The surface this binder covers is a helical patch on 7,8-dihydroneopterin aldolase from unclassified Gammaproteobacteria, edged by a few loop residues. It offers three kinds of chemistry. Target residues E81, D85 and E86 are acidic. Target residues K55 and R59 are basic, with the acidic D62 beside them. Target residues F63, F69, A78 and L88 give greasy ground, while N66, S67 and S68 are small and polar.

The binder is a nanobody, and both chains are numbered sequentially from their first residue. Every structure and every verdict on binding here is computed; none is measured.

The target sequence: MDKVFIKSLEVETIIGIWESEKKTKQKIILDIEISVDAKSASLKDTIDATINYQKVAERIIDFTSNSSFQLVETLAEAICEIILDEFLSKWVKVTVTKIKAVKDVSFVGVTIERTQEK

The starting nanobody: QVQLVESGGGLVQVGGSLRLSCVVSGSIFSDFGSGWYRQAPGKRREMVADIGRRGREYYAGSVKGRFTISRDNAKKTSYLQMNNVKPEDTGVYYCRLSRGYEYWGQGTQVTVSS

In the starting model, binder residue Y58 lies against F63, F69 and A78 and hydrogen-bonds to E81. Binder arginines R53 and R54 form salt bridges with D85, and R96 forms one with E86. Binder D50 pairs with R59. This design is the first current lead.

Problem: The first variant carries R56G + Y58W + R99Y. In the current lead, R56 only grazes E81, and Y58 has the contacts just described. R99, in CDR3, hydrogen-bonds to the backbone of D85 and lies against L88. What happens when all three change?

Solution: A predicted loss, so the current lead stands. W58 reproduces the old contacts of Y58, and G56 gains a backbone hydrogen bond to E81. Y99 still covers L88 but no longer bonds to D85. That lost bond may explain the result, though three mutations changed together.

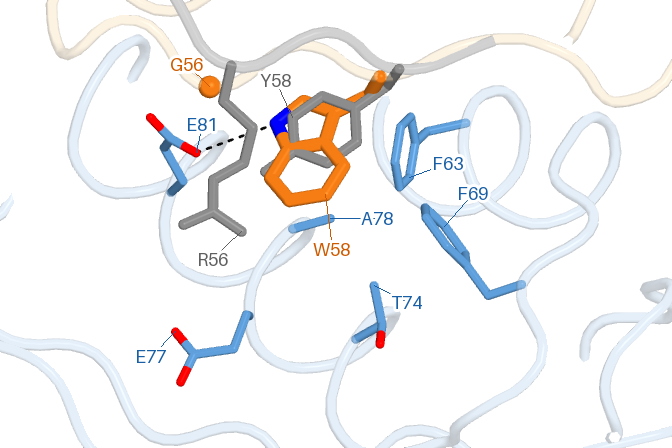
With the old side chains in gray, the new ones in orange and the target in blue, this close-up shows Y58W and R56G near F63, F69, A78 and E81. Dashes in these pictures mark polar contacts in a single prediction; the description keeps to bonds found in a majority of the models.

Problem: Now R99S stands alone. The arginine it replaces reaches the backbone of D85 and lies along L88. Can a small polar side chain serve here?

Solution: R99S is predicted to weaken binding, and the mutation is not kept. S99 makes only slight contact with D85, E86 and L88, although binder M47 newly touches N66. Serine is probably too short to replace the arginine's reach, and this time no other mutation shares the blame.

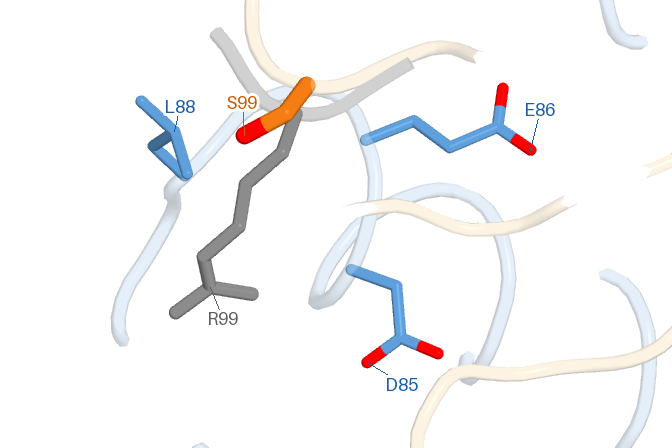
R99S beside target residues D85, E86 and L88.

Problem: The next variant is R53L + R54P + G100D. Both arginines form salt bridges with D85, and G100 shares a backbone-to-backbone hydrogen bond with E86. What follows from two uncharged residues in CDR2 and an acid in CDR3?

Solution: The predicted effect is strongly negative, and the current lead is unchanged. The model doesn't place this variant reliably, so its new contacts can't be read. The likely reason is charge: two positive partners of D85 disappear, and a negative one arrives near E86.

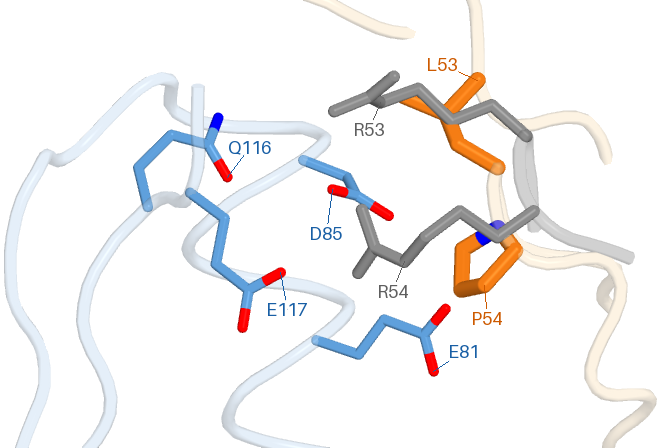
R54P and R53L near target residues E81 and D85.

Problem: Consider R53Y + R54Y + Y58D + G100N. The arginines serve D85, Y58 covers F63, F69 and A78 while bonding to E81, and G100 pairs with the backbone of E86. Can tyrosines replace the arginines while an aspartate replaces the tyrosine?

Solution: This variant is predicted to be highly damaging, and none of it is carried forward. Again there is no trustworthy placement to inspect. A plausible cause is D58, which would put a negative charge near E81 and among greasy residues, but the four mutations can't be separated.

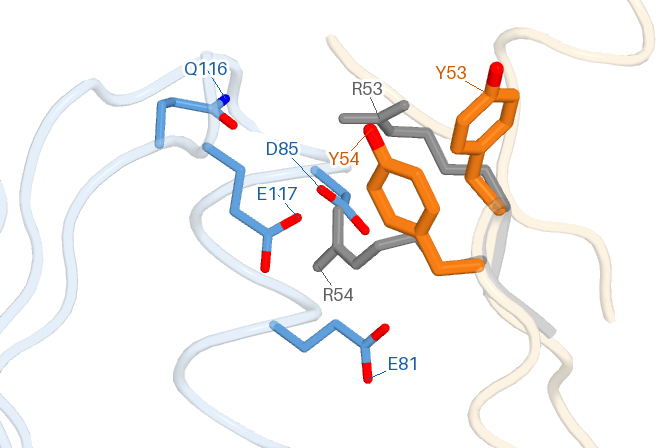
R54Y and R53Y, laid onto the earlier design's pose, near E81 and D85.

Problem: Y58M is tried by itself. The tyrosine lies against F63, F69 and A78 and hydrogen-bonds to E81. Methionine is flexible and greasy, but can't replace that bond. Which matters more?

Solution: Y58M is predicted to strengthen binding, and it becomes the current lead. M58 rests on F63, N66, S67 and F69. Around it, M47 gains contact with D62 and N66, and D50 with F63, while G61 loses its backbone bond to N66. The flexible side chain perhaps lets its neighbors settle more closely.

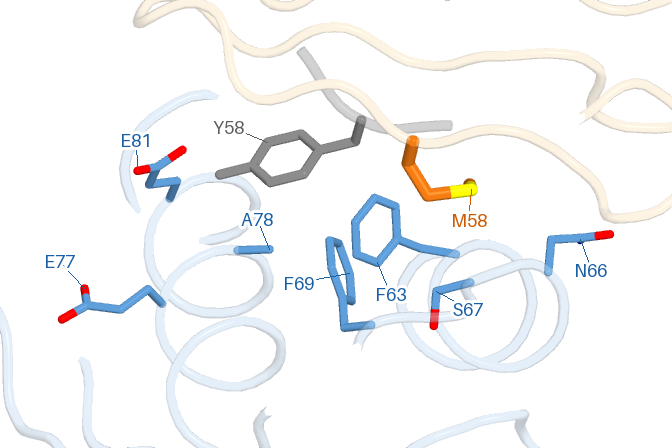
Y58M over target residues F63, N66, S67, F69, A78 and E81.

Problem: On that M58 lead comes R53M + R54M + R56E. Here R53 pairs with D85, R54 with both E81 and D85, and R56 with E81 while lying against A78. How does the site respond when all three positive charges go?

Solution: A large predicted loss; the M58 design remains the current lead. The variant has no dependable pose, so no replacement contacts can be named. The inference rests on charge: E81 and D85 lose their basic partners, and E56 would bring like charge toward E81.

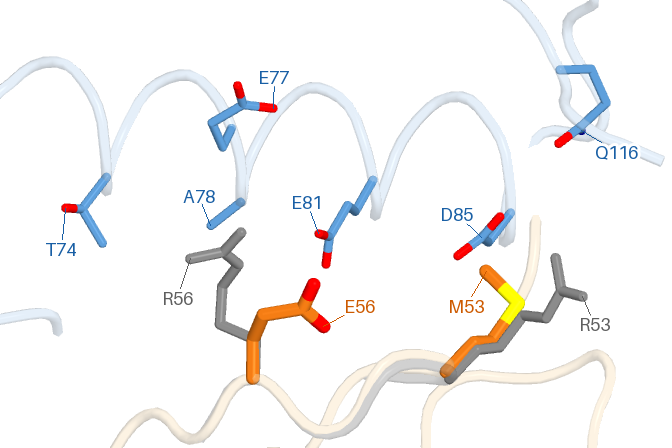
R56E and R53M, laid onto the earlier design's pose, near A78, E81 and D85.

Problem: The next variant is G33A + G52T + M58Y. Neither glycine has a steady contact with the target, and M58 covers F63, N66, S67 and F69. Two small side chains are added, and the original tyrosine returns. Does the design move forward or back?

Solution: A large predicted gain, and all three mutations enter the current lead. A33 touches E86, and T52 rests on E81 and D85. Y58 regains F63, F69, A78 and its bond to E81, while G61 recovers its backbone bond to N66. Filling empty space beside the acidic residues probably helps, but the share owed to each mutation is unknown.

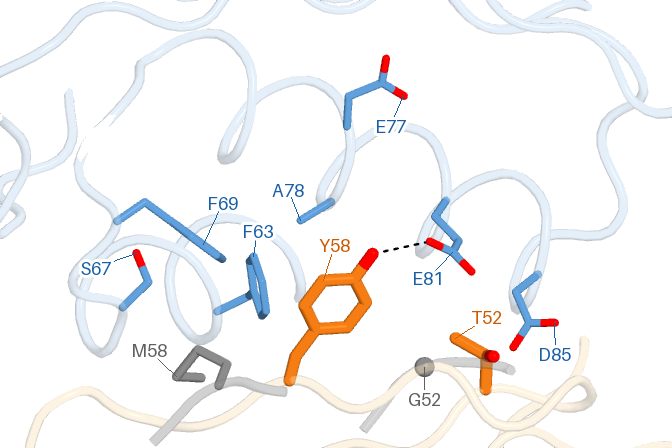
M58Y and G52T near target residues F63, F69, A78, E81 and D85.

Problem: Take T52L + R53Y + Y58F. T52 touches E81 and D85, R53 holds D85 through a salt bridge and a backbone bond, and Y58 combines greasy contacts with a hydrogen bond to E81. Is a greasier CDR2 an improvement?

Solution: The variant is predicted to weaken binding, and the current lead stays. L52 and F58 both reach I82, and R54 takes up a salt bridge with D85. Y53 keeps only its backbone bond, however, and F58 has no bond to E81. The extra greasy contact probably doesn't repay the lost polar ones.

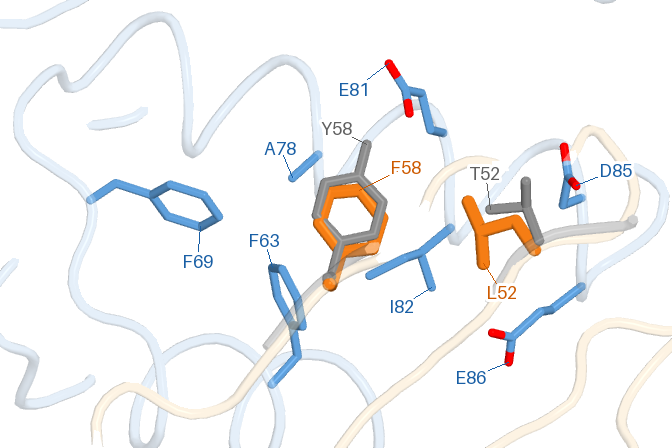
Y58F and T52L near F63, F69, A78, E81, I82 and D85.

Problem: Now T52I + R54L + S98R + R99K. T52 rests on E81 and D85; R54 sits near the like-charged K118. S98 hydrogen-bonds to E86, and R99 lies against L88. Might easing one repulsion and adding a positive charge in CDR3 pay?

Solution: The predicted effect is strongly negative, and nothing is adopted. I52 keeps E81 but not D85, L54 touches nothing steadily, and K99 still covers L88. R98 lies against E86 and F87 without the old hydrogen bond, and binder E102 loses its salt bridge with K55. Those lost polar links are a likely part of the cause.

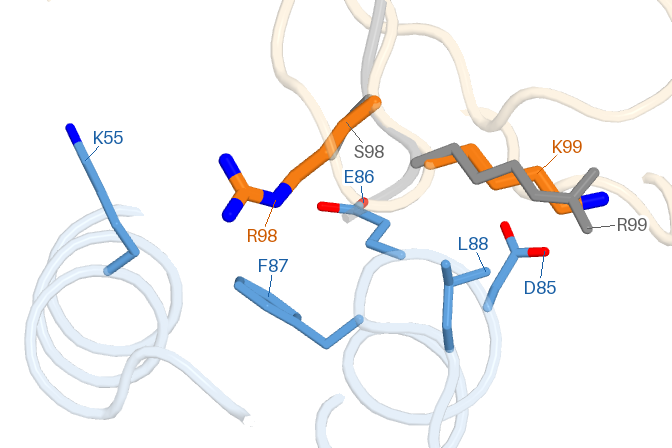
S98R and R99K beside K55, D85, E86, F87 and L88.

Problem: Next, D50E + Y58K + S98H. D50 forms a salt bridge with R59 despite lying near E86. Y58 bridges the greasy patch and E81, and S98 bonds to E86. Will a longer acid, a lysine and a histidine fit?

Solution: This variant is predicted to be severely damaging, so the current lead is untouched. No confident arrangement emerges. K58 could in principle attract E81, but it lacks the aromatic ring that lies on F63 and F69, which may be costly.

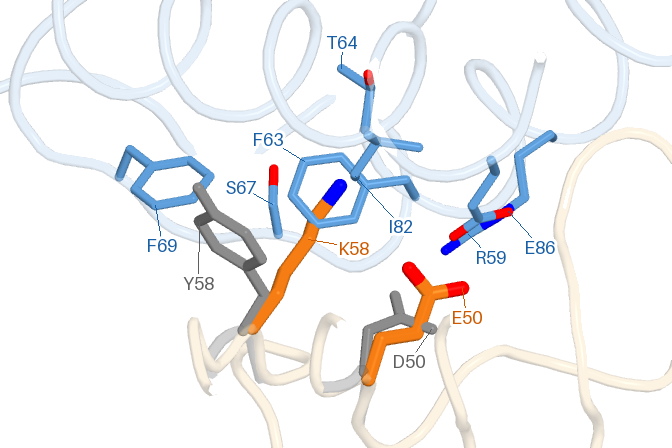
Y58K and D50E, laid onto the earlier design's pose, near R59, F63, F69 and E86.

Problem: The variant R53I + Y58F + R99E + E102T changes four contacts. R53 pairs with D85, Y58 bonds to E81 above the greasy patch, R99 covers L88, and E102 forms a salt bridge with K55. Can the interface absorb it all?

Solution: Binding is predicted to weaken greatly, and the current lead holds. I53 still touches D85, and F58 still covers F63, F69 and A78, but E99 and T102 find no steady partner. K64's bond to the backbone of S68 and S98's bond to E86 also vanish. The shared theme seems to be lost polar and charged pairing.

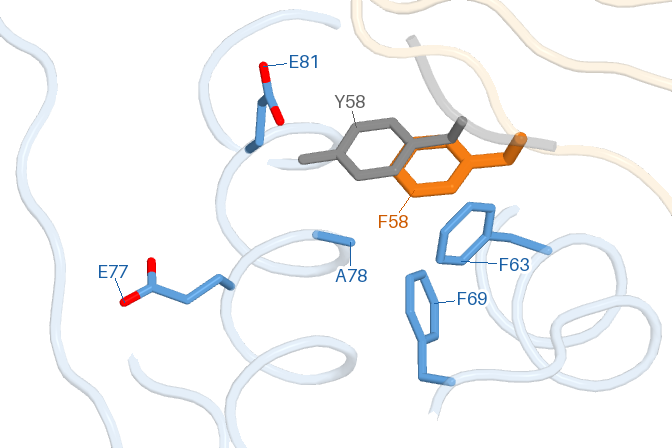
Y58F over target residues F63, F69, A78 and E81.

Problem: Consider Y58P + R96I + S98T + E102T. Y58 has its usual greasy and polar contacts, R96 pairs with E86 while lying against R59, S98 bonds to E86, and E102 pairs with K55. What becomes of the pose?

Solution: It shifts, with a large predicted loss, and the variant is set aside. P58 touches only F63 and N66, I96 and T102 reach nothing steadily, and T98 keeps contact with E86 but not the bond. T52 moves from E81 and D85 to F63. Removing both charged pairs probably loosens the binder's hold.

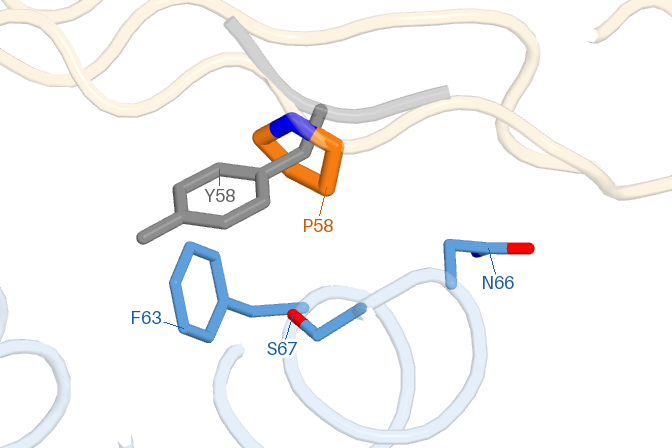
Y58P near F63, N66 and S67, with the old binder laid onto the new pose.

Problem: A single mutation again: R56S. The arginine lies against E81 and forms a salt bridge with it. What is the price of giving up that charge?

Solution: Practically none: R56S is predicted to be tolerated, with no clear change, and the current lead keeps R56. S56 hydrogen-bonds to E81, and T52 now does so too. These two bonds perhaps make up for the lost salt bridge.

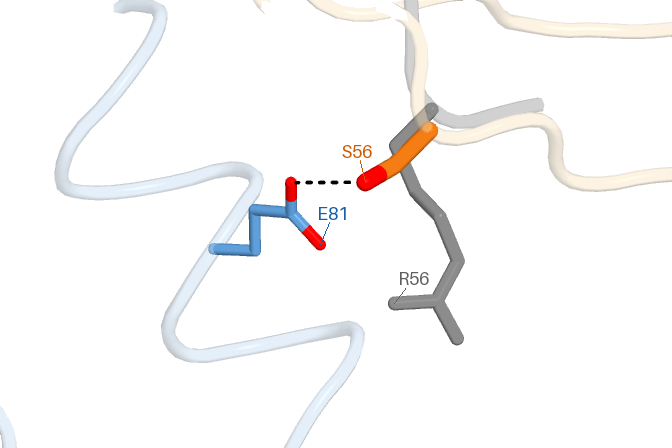
R56S beside target residue E81.

Problem: The same serine returns in F32Y + R53S + R54K + R56S. F32 has no steady contact with the target. R53 holds D85 by charge and by its backbone, R54 sits near K118, and R56 pairs with E81. Can CDR2 shed this much arginine?

Solution: A predicted gain, and all four mutations join the current lead. S53 keeps the backbone bond to D85 and adds a side-chain one. S56 and T52 both bond to E81, though T52 leaves D85. K54 and Y32 touch nothing steadily. Since R56S alone is neutral, the gain must involve the other mutations, perhaps through less crowding of positive charge near K118.

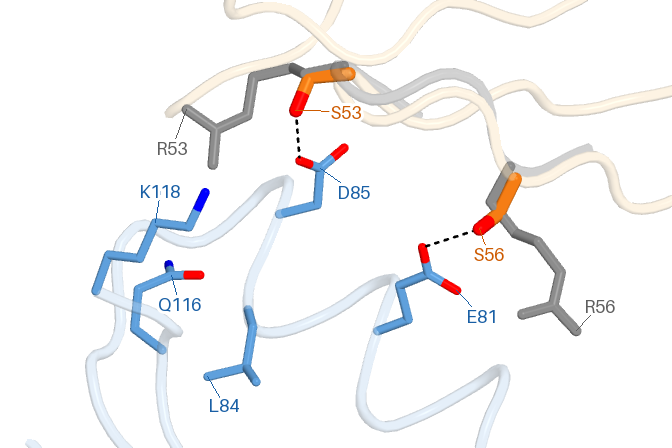
R53S and R56S near target residues E81, D85 and K118.

Problem: From this lead comes S56R + Y58M + R96W. S56 bonds to E81, Y58 spans F63, F69, A78 and E81, and R96 pairs with E86 and lies on R59. Two of these residues have been seen before, at a different stage. Do they behave the same way now?

Solution: The combination is predicted to be strongly damaging, and the current lead remains. R56 regains its salt bridge with E81, and M58 rests on F63, A78 and I82. W96 covers R59 and E86 without a salt bridge, and M47 loses its backbone bond to D62. Replacing a charged partner of E86 with a neutral ring is a likely weakness.

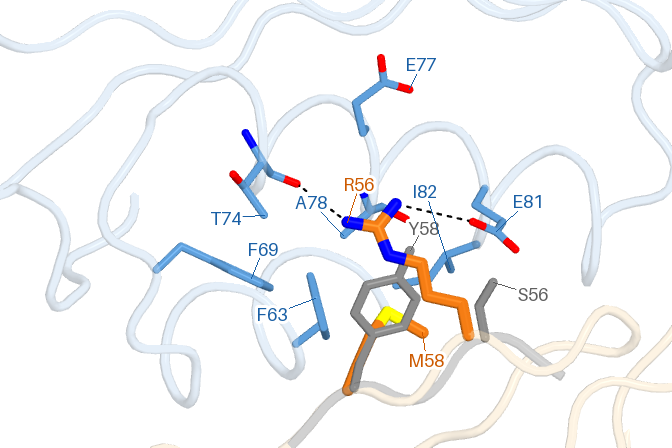
Y58M and S56R near F63, F69, A78, E81 and I82.

Problem: Next, D50G + T52S + R96Y + E102D. D50 pairs with R59, T52 bonds to E81 and rests on it, R96 pairs with E86, and E102 only skims K55. Which links survive?

Solution: Few do, and the predicted loss is large; the current lead is kept. S52 retains the bond to E81, and Y96 bonds to R59, but G50 and D102 have no steady contact. S98 loses E86, and M47 loses D62. The missing charged pairs at R59 and E86 offer a reasonable explanation.

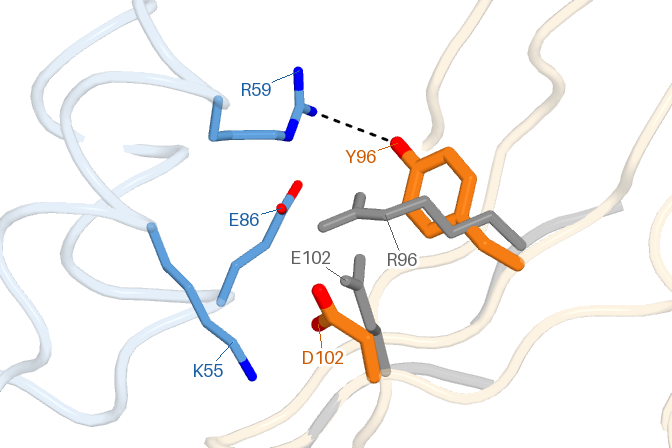
R96Y and E102D near target residues K55, R59 and E86.

Problem: The variant S53L + R96S + G100I works on both loops. S53 holds D85 with backbone and side chain, R96 pairs with E86, and G100 shares a backbone bond with E86. Can greasy contact take over?

Solution: It is predicted to be highly damaging, and the current lead stands. L53 keeps the backbone bond and touches D85, I100 reaches L88, and R99 gains contact with E86. Yet S96 touches nothing steadily, and G100's bond is gone. Two lost links to E86 probably outweigh the new contacts.

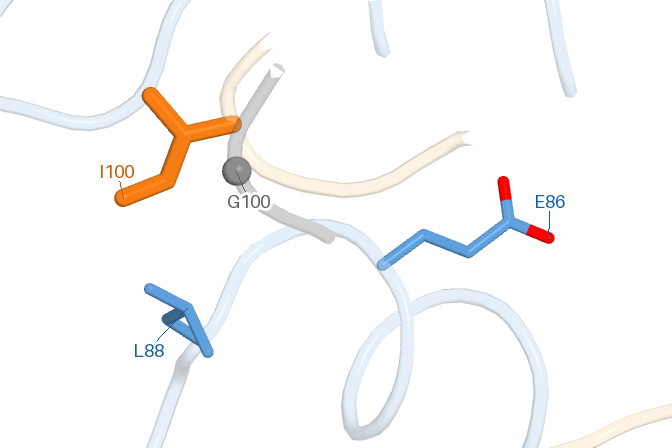
G100I beside target residues E86 and L88.

Problem: Finally for CDR3, A33H + R96E + G100Y. A33 touches E86, R96 pairs with it, and G100 bonds to its backbone. All three mutations meet at one acidic residue. What does E86 make of them?

Solution: The predicted effect is strongly negative, and the current lead is retained. No reliable pose supports a contact-by-contact account. E96 would probably repel E86, where R96 attracts it, but the bulk added at the other two positions may matter as well.

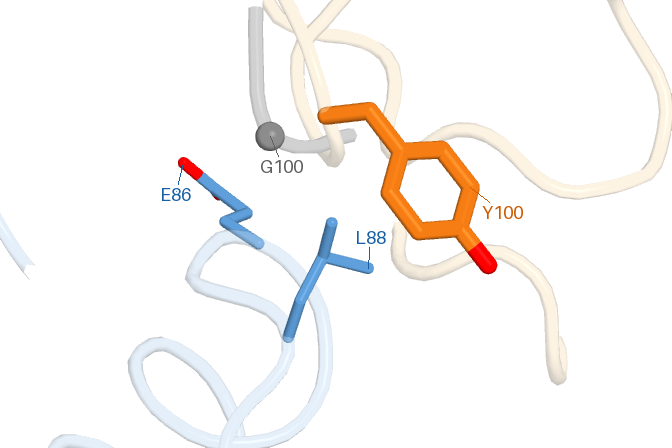
G100Y, laid onto the earlier design's pose, near target residues E86 and L88.

The overall best is therefore the variant that brought in F32Y + R53S + R54K + R56S, on top of G33A + G52T and with Y58 restored. It is predicted to bind far better than the starting nanobody, and its modelled interface is confident.

The final nanobody: QVQLVESGGGLVQVGGSLRLSCVVSGSIFSDYASGWYRQAPGKRREMVADITSKGSEYYAGSVKGRFTISRDNAKKTSYLQMNNVKPEDTGVYYCRLSRGYEYWGQGTQVTVSS

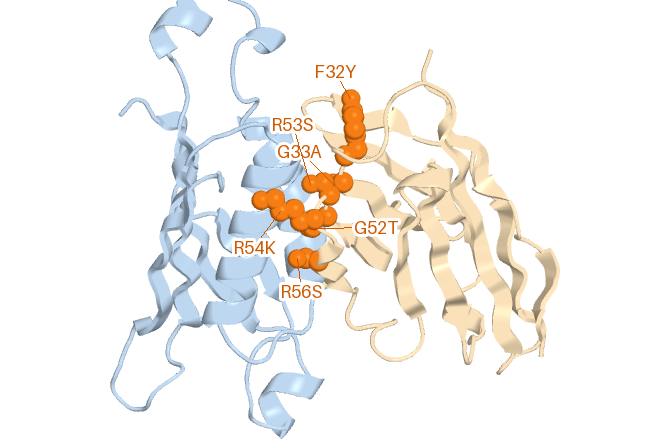
The whole final complex, with the target in pale blue, the binder in pale orange and the side chains that differ from the start as orange spheres.

What, then, does this target want from a binder? At CDR3, the predictions favor a positive charge at position 96 to pair with E86; every variant that replaces R96 fares far worse, though always with other mutations. They favor glycine at 100, whose backbone bonds to E86, and a small polar S98, with the same caution. At 99, a long side chain that covers L88 looks useful: R99S is the one clean test, and it loses.

In CDR2, the predictions favor D50 as the partner of R59, and small polar residues at 52, 53 and 56 facing E81 and D85. Position 56 is forgiving, since arginine and serine come out even. Greasy replacements at 52 and 53 appear only in losing combinations. Position 58 suits an aromatic ring that also bonds to E81, but with doubt: methionine wins alone in the starting design, and tyrosine returns only in company. Small A33 fits beside E86.

The framework contributes too, through M47, A60, G61 and K64, which touch D62, F63, N66 and S68 and are never mutated here. What the predictions advise against is acid facing E81 or E86, the loss of charged partners for R59 and E86, and greasy contact bought at the expense of polar bonds.